# Designing a minibinder for the exposed face of a cold-shock domain

An open β-sheet offers a binder no deep pocket to fill. On this target, a cold-shock domain (CSD)-containing protein, the sheet carried exposed aromatic rings bordered by charged side chains. The chemical problem was to shield those rings from water while accommodating the charges around them.

Target sequence: MATVKGTVKWFNSRKGFGFINSEEGTDIFVHYTALSGRDDEYKTLNENDKVEFEIVEGQKGPQASNVVVTEKAPPNPYNSGGKRDFRF

Starting binder sequence: SKYSREEIDRLLEDKIWEIIPEIMARKRAAGGLPPGAIYLSRADLDEIQRGLDELDEEIRRAQAQD

Predicted complex (target, then binder):
């Protein structure tokens, strides 16, 4: 089973979709229904979460399947280039 | 309501896959990307988000049905 690692690039929890930047360098569409688990509290992703997932070829293009959060994005405990903790 | 959650999800997904190929065609015309790869800048993501916000507004107006 080819599991791919990535980092959540952007996720709109209101609309239920986003994009994962795969370690191969491409962005992969993710819909909230692809998140694994049945618990309501984790049917969303946050920017910079580390994830593992499978890429499936849909009729319209590649998308993520069986997405698991492996590491939640930290609060910004350091500012090693991380001045990006400020939101727009 | 006129639209079920599943129908809204489908409309939003259809819109995303309408916008992405246009963005990718522009990037490939500018050079440098392999065929089939998706790479989205922050500006591209903002464009997608605006298109989906417009669709949400259309859905909201249709459900109000004046």
């Amino acid at each position: 089973m080819a599991t791919v690692k990535g980092t959540v690039k952007w996720f709109n929890s209101r609309k239920g979709f986003g994009f994962i930047n795969s370690e191969e360098g491409t962005d992969i569409f993710v819909h909230y229904t692809a998140l694994s688990g049945r618990d309501d509290e984790y049917k969303t992703l946050n920017e910079n979460d580390k994830v593992e997932f499978e890429i499936v070829e849909g009729q319209k293009g590649p998308q993520a399947s069986n997405v698991v959060v492996t590491e939640k994005a930290p609060p910004n405990p350091y500012n090693s280039g991380g001045k990006r903790d400020f939101r727009f | 309501s006129k639209y079920s959650r599943e129908e809204i999800d489908r409309l939003l997904e259809d819109k995303i896959w309408e916008i992405i190929p246009e963005i990718m065609a522009r990037k490939r015309a500018a050079g440098g990307l392999p065929p089939g790869a998706i790479y989205l800048s922050r500006a591209d993501l903002d464009e997608i988000q605006r298109g989906l916000d417009e669709l949400d507004e259309e859905i909201r107006r249709a459900q109000a049905q004046d």

All structures and effects on binding described here came from computational prediction, not from experiment.

The 66-residue binder met the target with two helices and the loop between them. Helix 1 lay across the target's F17, F19 and F29, the loop ran alongside its D27, and helix 2 covered its W10 and K15. Each trial made two swaps in the template, meaning the best design so far. Swaps always refer to binder residues.

## The helices and the aromatic face

Trial 1 made L12Y+P21Y in helix 1, and the predicted effect was to raise affinity. L12 had only grazed the target's K15, whereas tyrosine packed against it. P21 had lacked a steady contact, while Y21 hydrogen-bonded to the backbone of the target's K60. Replacing proline may also have steadied the helix. Although the binder's D53 lost its salt bridge to the target's K15, both swaps entered the template.

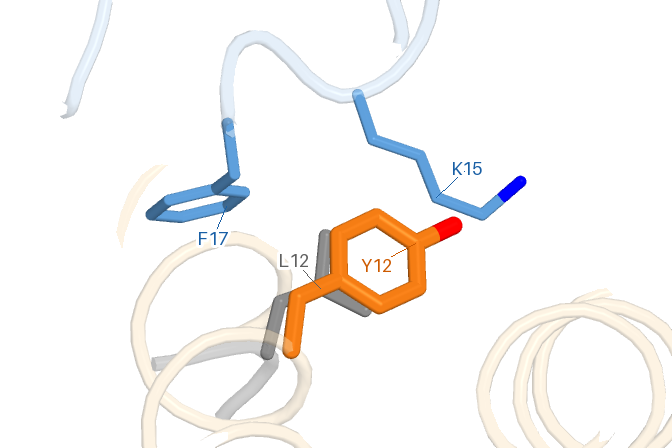
L12Y beside target K15 and F17, with the old side chain in gray, the new one in orange and target residues in blue. Each close-up shows one of several predicted models, with close polar atoms joined by dashes; some don't hold up in repeat predictions, and the text doesn't count them.

In trial 2, Y12F+Y39D likely left complex formation about the same in the model. F12 still packed on the target's K15, suggesting that the hydroxyl was dispensable. In the loop, Y39 had touched the target only lightly, and aspartate placed a like charge near the target's D27 without evident net cost. The template was unchanged.

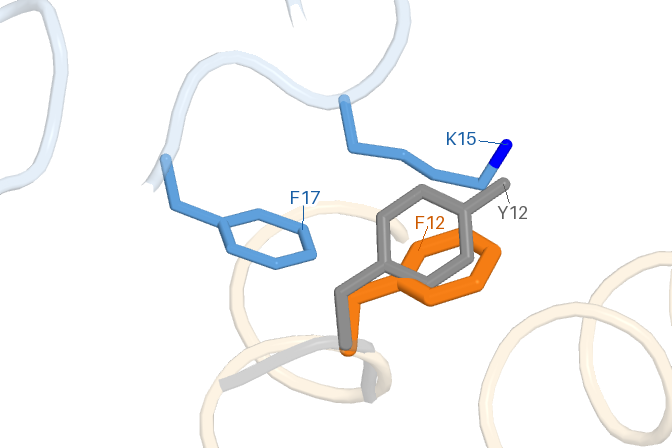
Y12F near target K15 and F17.

Introducing E13M+I16V in trial 3 was predicted to leave binding largely intact. Methionine extended position 13's packing from the target's F29 to F17 and H31 as well. The smaller V16 kept F17 but lost F29. Gain and loss in helix 1 may have cancelled, and neither swap was kept.

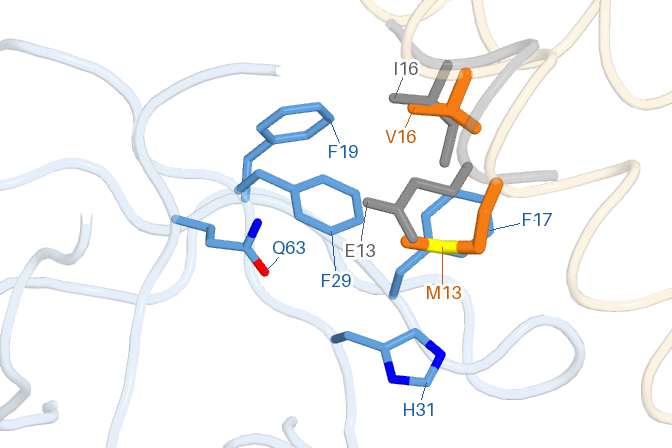
I16V and E13M with target F17, F19, F29, H31 and Q63.

With L55T+D56E, in trial 4, predicted binding improved. Position 55 in helix 2 made no steady contact before or after. D56 had barely reached the target's K15, but glutamate, one methylene longer, formed salt bridges with both R14 and K15. That reach was the likelier explanation, though it was not tested alone. Both swaps were carried forward.

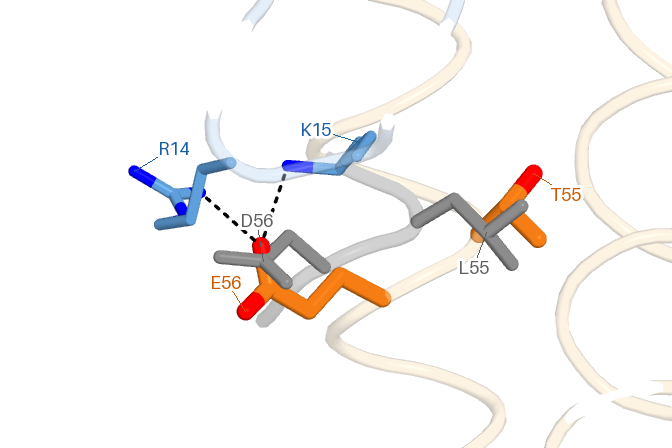
D56E and L55T with target R14 and K15.

Trial 5 compared W17M+L52H with the template, and the prediction was far worse, with no reliable bound arrangement. The binder's W17 had spread its indole over the target's F29, K60, G61 and P62, while L52 had packed on K15 and F17. Methionine offers no broad ring and histidine is more polar than leucine, so either could have been responsible. The pair was discarded.

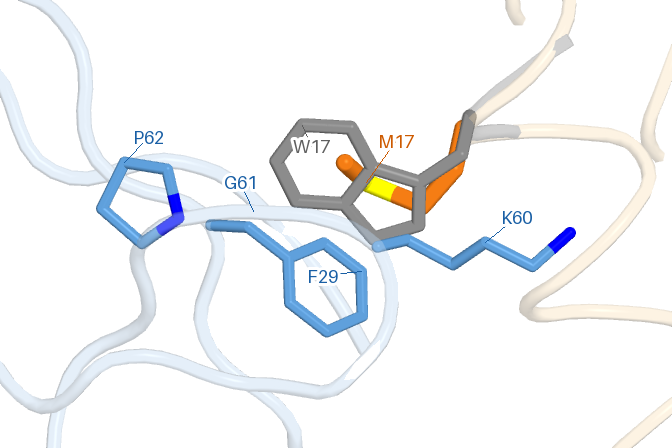
W17M laid onto the earlier design's pose, with target F29, K60, G61 and P62.

In trial 6, D9S+W17I appeared to leave predicted affinity much lower, and the model again could not place the binder with confidence. The binder's D9 had only brushed the target's K15, H31 and Y32. Losing tryptophan was common to this trial and the previous one, suggesting that smaller nonpolar side chains could not replace its flat surface. The template kept D9 and W17.

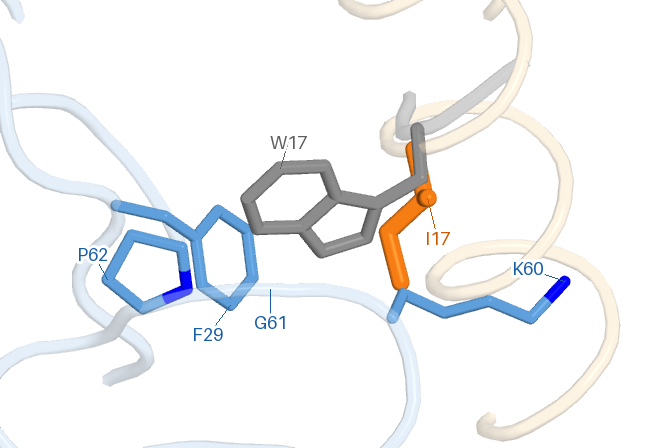
W17I laid onto the earlier design's pose, with target F29, K60, G61 and P62.

Trial 7 made I20V+E22R in helix 1, which raised computed affinity. Valine largely withdrew from the target's F19, on which isoleucine had packed. The binder's I16 gained contact with that ring, while L45 lost it. Position 22 had no steady partner in either form. Subtle repacking was possible, but the contacts did not clearly explain the gain. Both swaps joined the template.

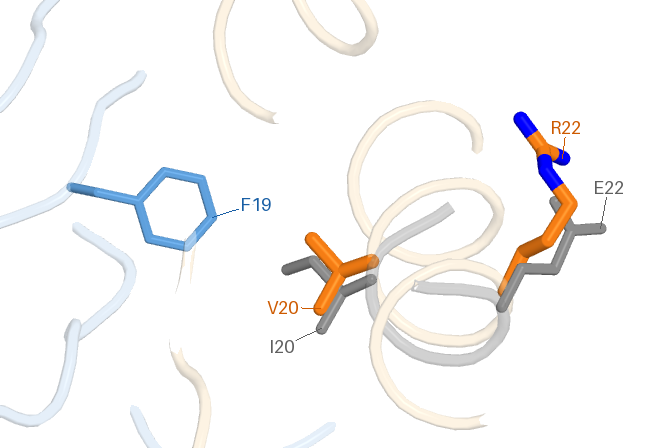
I20V and E22R with target F19.

## The connecting loop and its surroundings

In trial 8, V20I+Y39K disfavored complex formation in the model. I20 regained the target's F19, but the binder's Y12 and E13 lost F17, and E56 lost its bridge to R14. Y39 had by now been packing on the target's T26, whereas lysine merely skimmed G25 and D27. Either swap could have contributed, and neither was retained.

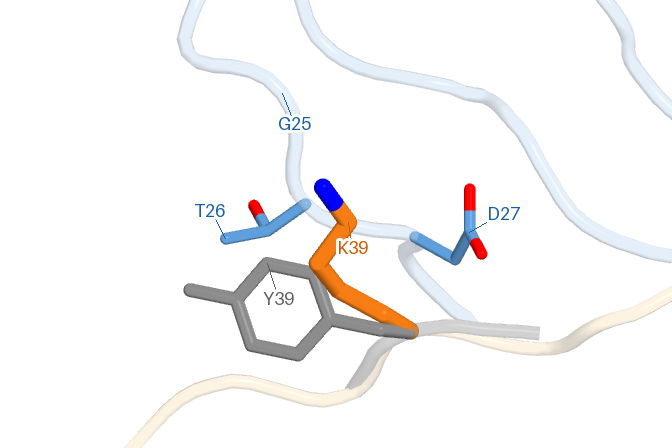
Y39K near target G25, T26 and D27.

Introducing L11F+D66Q in trial 9 was predicted to raise binding. Neither position 11 in helix 1 nor position 66 at the C-terminus had a steady target contact, before or after, so the contacts left this result unexplained. Both swaps were adopted.

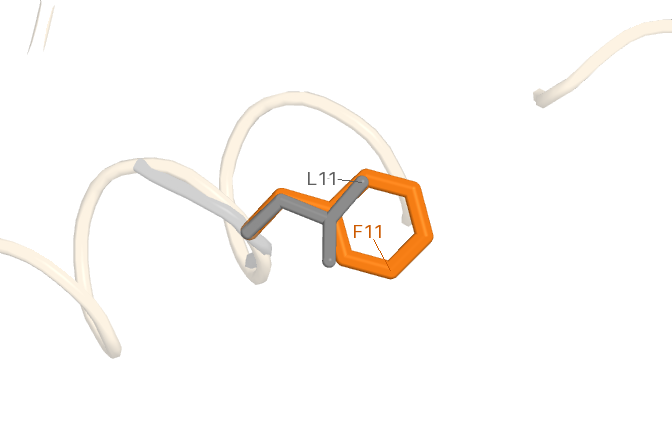
L11F, with no target residue close enough to be drawn.

With I38V+L52F, in trial 10, predicted binding worsened sharply. V38 preserved the loop's backbone hydrogen bond and packing with the target's D27. L52 had packed on the target's K15, and phenylalanine additionally reached W10, N12 and F17, while the binder's E56 stopped packing on K15. The ring may have crowded this region, or the shorter valine may have supported the loop less well. The template stood.

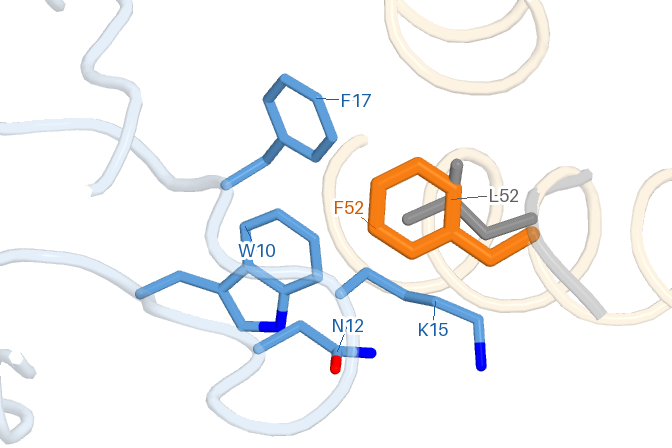
L52F among target W10, N12, K15 and F17.

Trial 11 set Y21I+A37P against the template and returned a worse prediction. Isoleucine lost both the hydrogen bond and the packing that Y21 had made with the target's K60. Position 37 remained barely in touch with the target's T26. The lost tyrosine contacts offered the simplest explanation, although proline could also have constrained the loop. Both swaps were dropped.

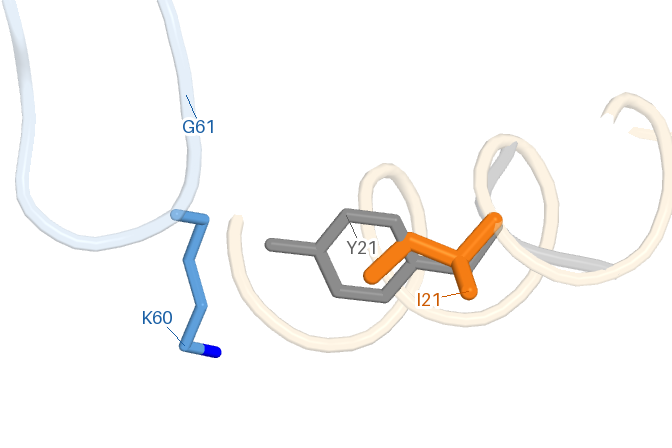
Y21I near target K60 and G61.

In trial 12, K15R+A37K seemed to leave predicted affinity about where it was. The binder's position 15 made no steady contact with either side chain. Unlike alanine, K37 packed on the target's T26 and formed a salt bridge with E24. Such peripheral ion pairs compete with water, which may explain the lack of benefit. Neither swap was taken up.

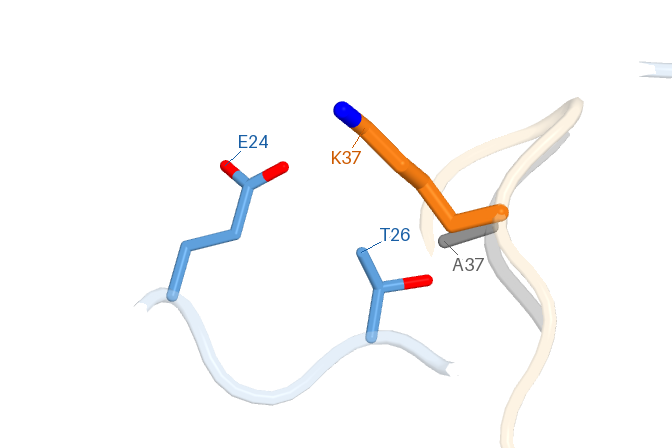
A37K with target E24 and T26.

Trial 13 made E13D+L40R, which greatly lowered predicted affinity and yielded no dependable model of the complex. E13 had packed on the target's F17 and F29. L40 had rested on F19 while hydrogen-bonding through the backbone with K9 and D27. Aspartate shortened the first side chain, and arginine brought a charge to the second's nonpolar site. The pair was rejected.

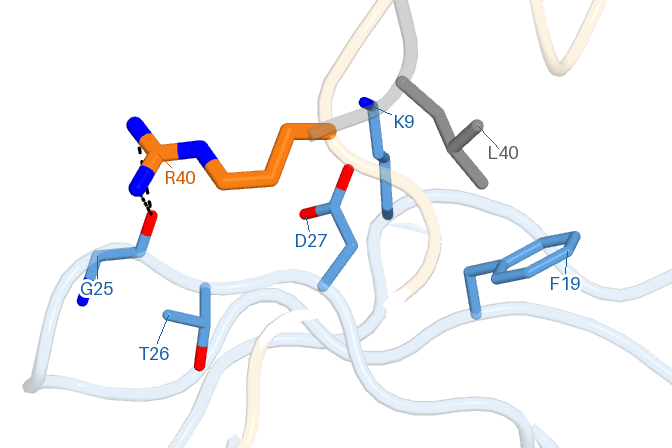
L40R with target K9, F19, G25, T26 and D27.

In trial 14, R5L+Y39F likely left the modelled complex about as favorable as before. Position 5 in helix 1 had no steady contact in either form. F39 packed on the target's T26 as tyrosine had, so that contact evidently needed no hydroxyl. The template remained as it was.

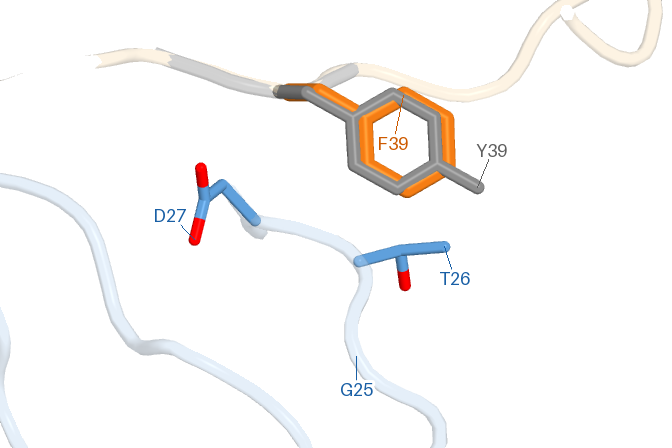
Y39F near target G25, T26 and D27.

## Where helices and loop meet the sheet

Introducing E13D+L45I in trial 15 was expected to leave binding essentially intact. D13 kept the target's F17 and traded F29 for a salt bridge with K60. In helix 2, I45 kept the target's W10 but lost K9. Neither swap was retained, but the tolerance of E13D here pointed to L40R as the probable cause of the loss in trial 13.

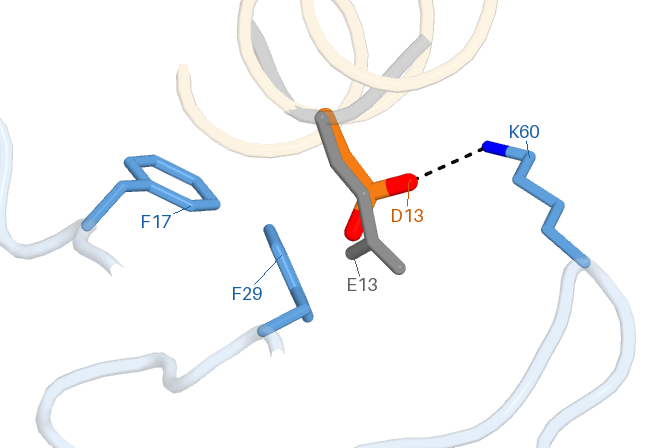
E13D with target F17, F29 and K60.

With I38Y+I48F, in trial 16, predicted binding worsened greatly, and no convincing binding mode emerged. I38 had paired with the target's D27, and I48 in helix 2 had packed on its W10. Both swaps replaced a compact branched side chain with a ring, possibly more bulk than these sites could hold. The template kept both isoleucines.

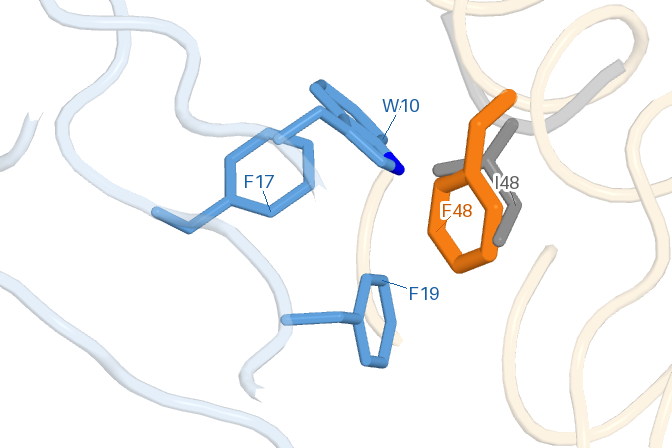
I48F with target W10, F17 and F19.

Trial 17 weighed I38V+E56K against the template, and the prediction was far worse. V38 kept its backbone hydrogen bond to the target's D27 but no longer packed on it. K56 lost both salt bridges and brought positive charge toward the target's R14 and K15. Repulsion was plausible, but I38V had also been present in trial 10, so the charge reversal could not take all the blame. Neither swap was kept.

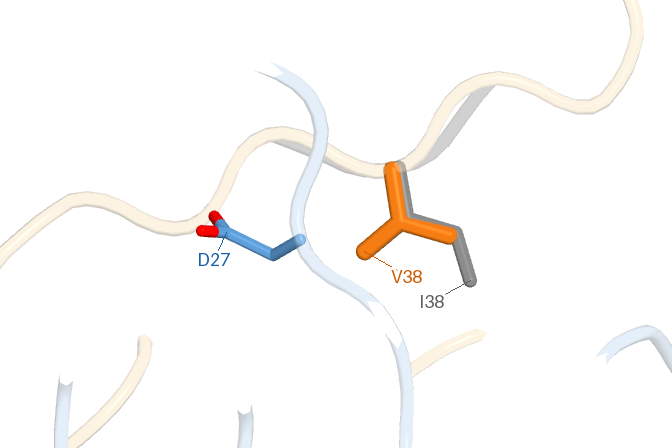
I38V beside target D27.

In trial 18, I16L+I38L appeared to leave computed affinity far lower. L16 still packed on the target's F17, F19 and F29, and L38 kept D27 while adding F19. Elsewhere, the binder's E13, W17 and Q49 lost contact with the target's F29, G61 and W10, respectively. Moving a side-chain branch may thus have disturbed the wider fit. The pair was set aside.

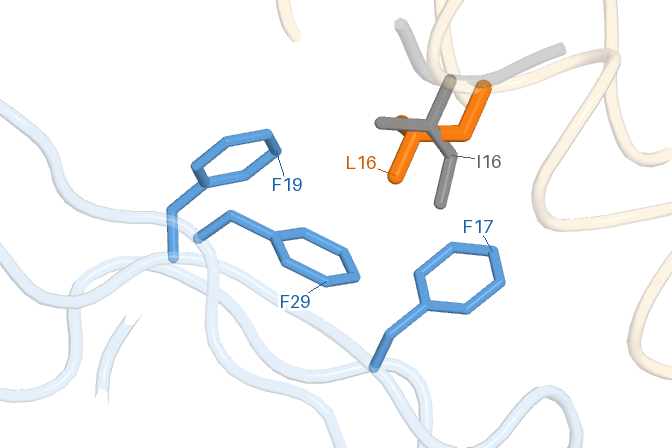
I16L against target F17, F19 and F29.

Trial 19 made Y12D+Y39T, and the effect was a large fall in predicted affinity. D12 formed a salt bridge with the target's K15 and still touched F17, but the binder's E56 stopped packing on K15. T39 lost the target's T26. Because Y39D had been tolerated in trial 2, losing the ring at position 12 was the stronger suspect. Both swaps were discarded.

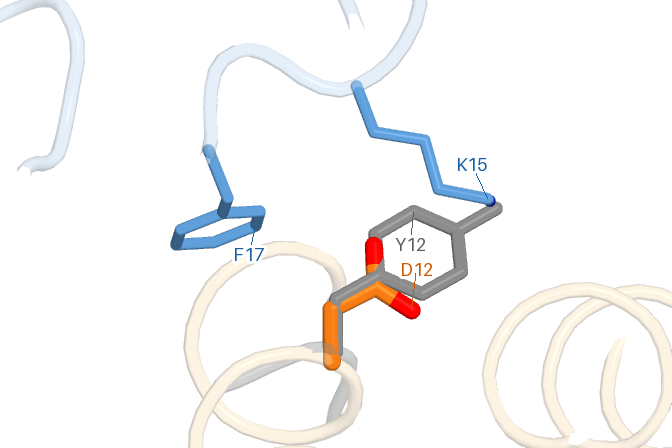
Y12D with target K15 and F17.

## What this surface asks of a binder

The best design was the template established in trial 9, carrying L11F+L12Y+I20V+P21Y+E22R+L55T+D56E+D66Q. Its interface was modelled with confidence, and it was predicted to bind far better than the starting design.

Final binder sequence: SKYSREEIDRFYEDKIWEIVYRIMARKRAAGGLPPGAIYLSRADLDEIQRGLDETEEEIRRAQAQQ

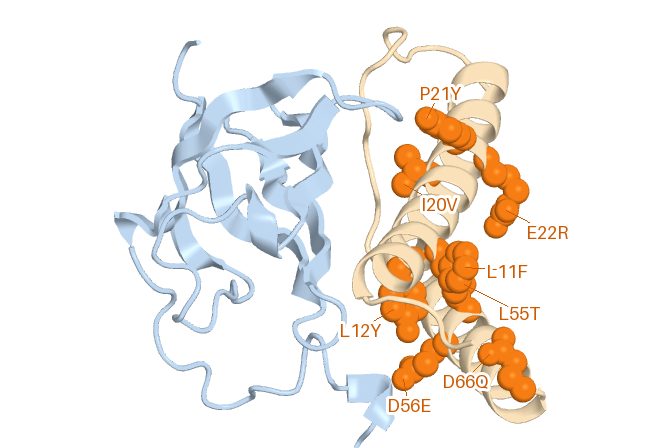
The final complex, with the target in pale blue, the binder in pale orange and side chains that differ from the start as orange spheres.

Because swaps came in pairs, preferences at single positions remained inferences. In helix 1, the predictions favored tryptophan at 17 against the target's F29, K60 and G61, an aromatic ring at 12 against K15 and F17, and tyrosine at 21 to reach the K60 backbone. The binder's I16 covered the target's three exposed phenylalanines, with the small V20 nearby.

In the loop, the predictions favored isoleucine at 38, beside the target's D27, and leucine at 40, on its F19. Every design that replaced I38 fared far worse, although each carried a second swap. In helix 2, they favored aliphatic side chains at 45, 48 and 52 around the target's W10 and K15, and glutamate at 56 facing its R14 and K15. Binder positions 13, 37 and 39 tolerated some variation.

The predictions argued against shrinking W17, placing charge at 12 or 40, reversing the charge at 56, and putting rings at 38, 48 or 52. Extra contacts alone did not reliably help: the favored designs fitted the aromatic face closely and met its basic edge with an acid long enough to reach.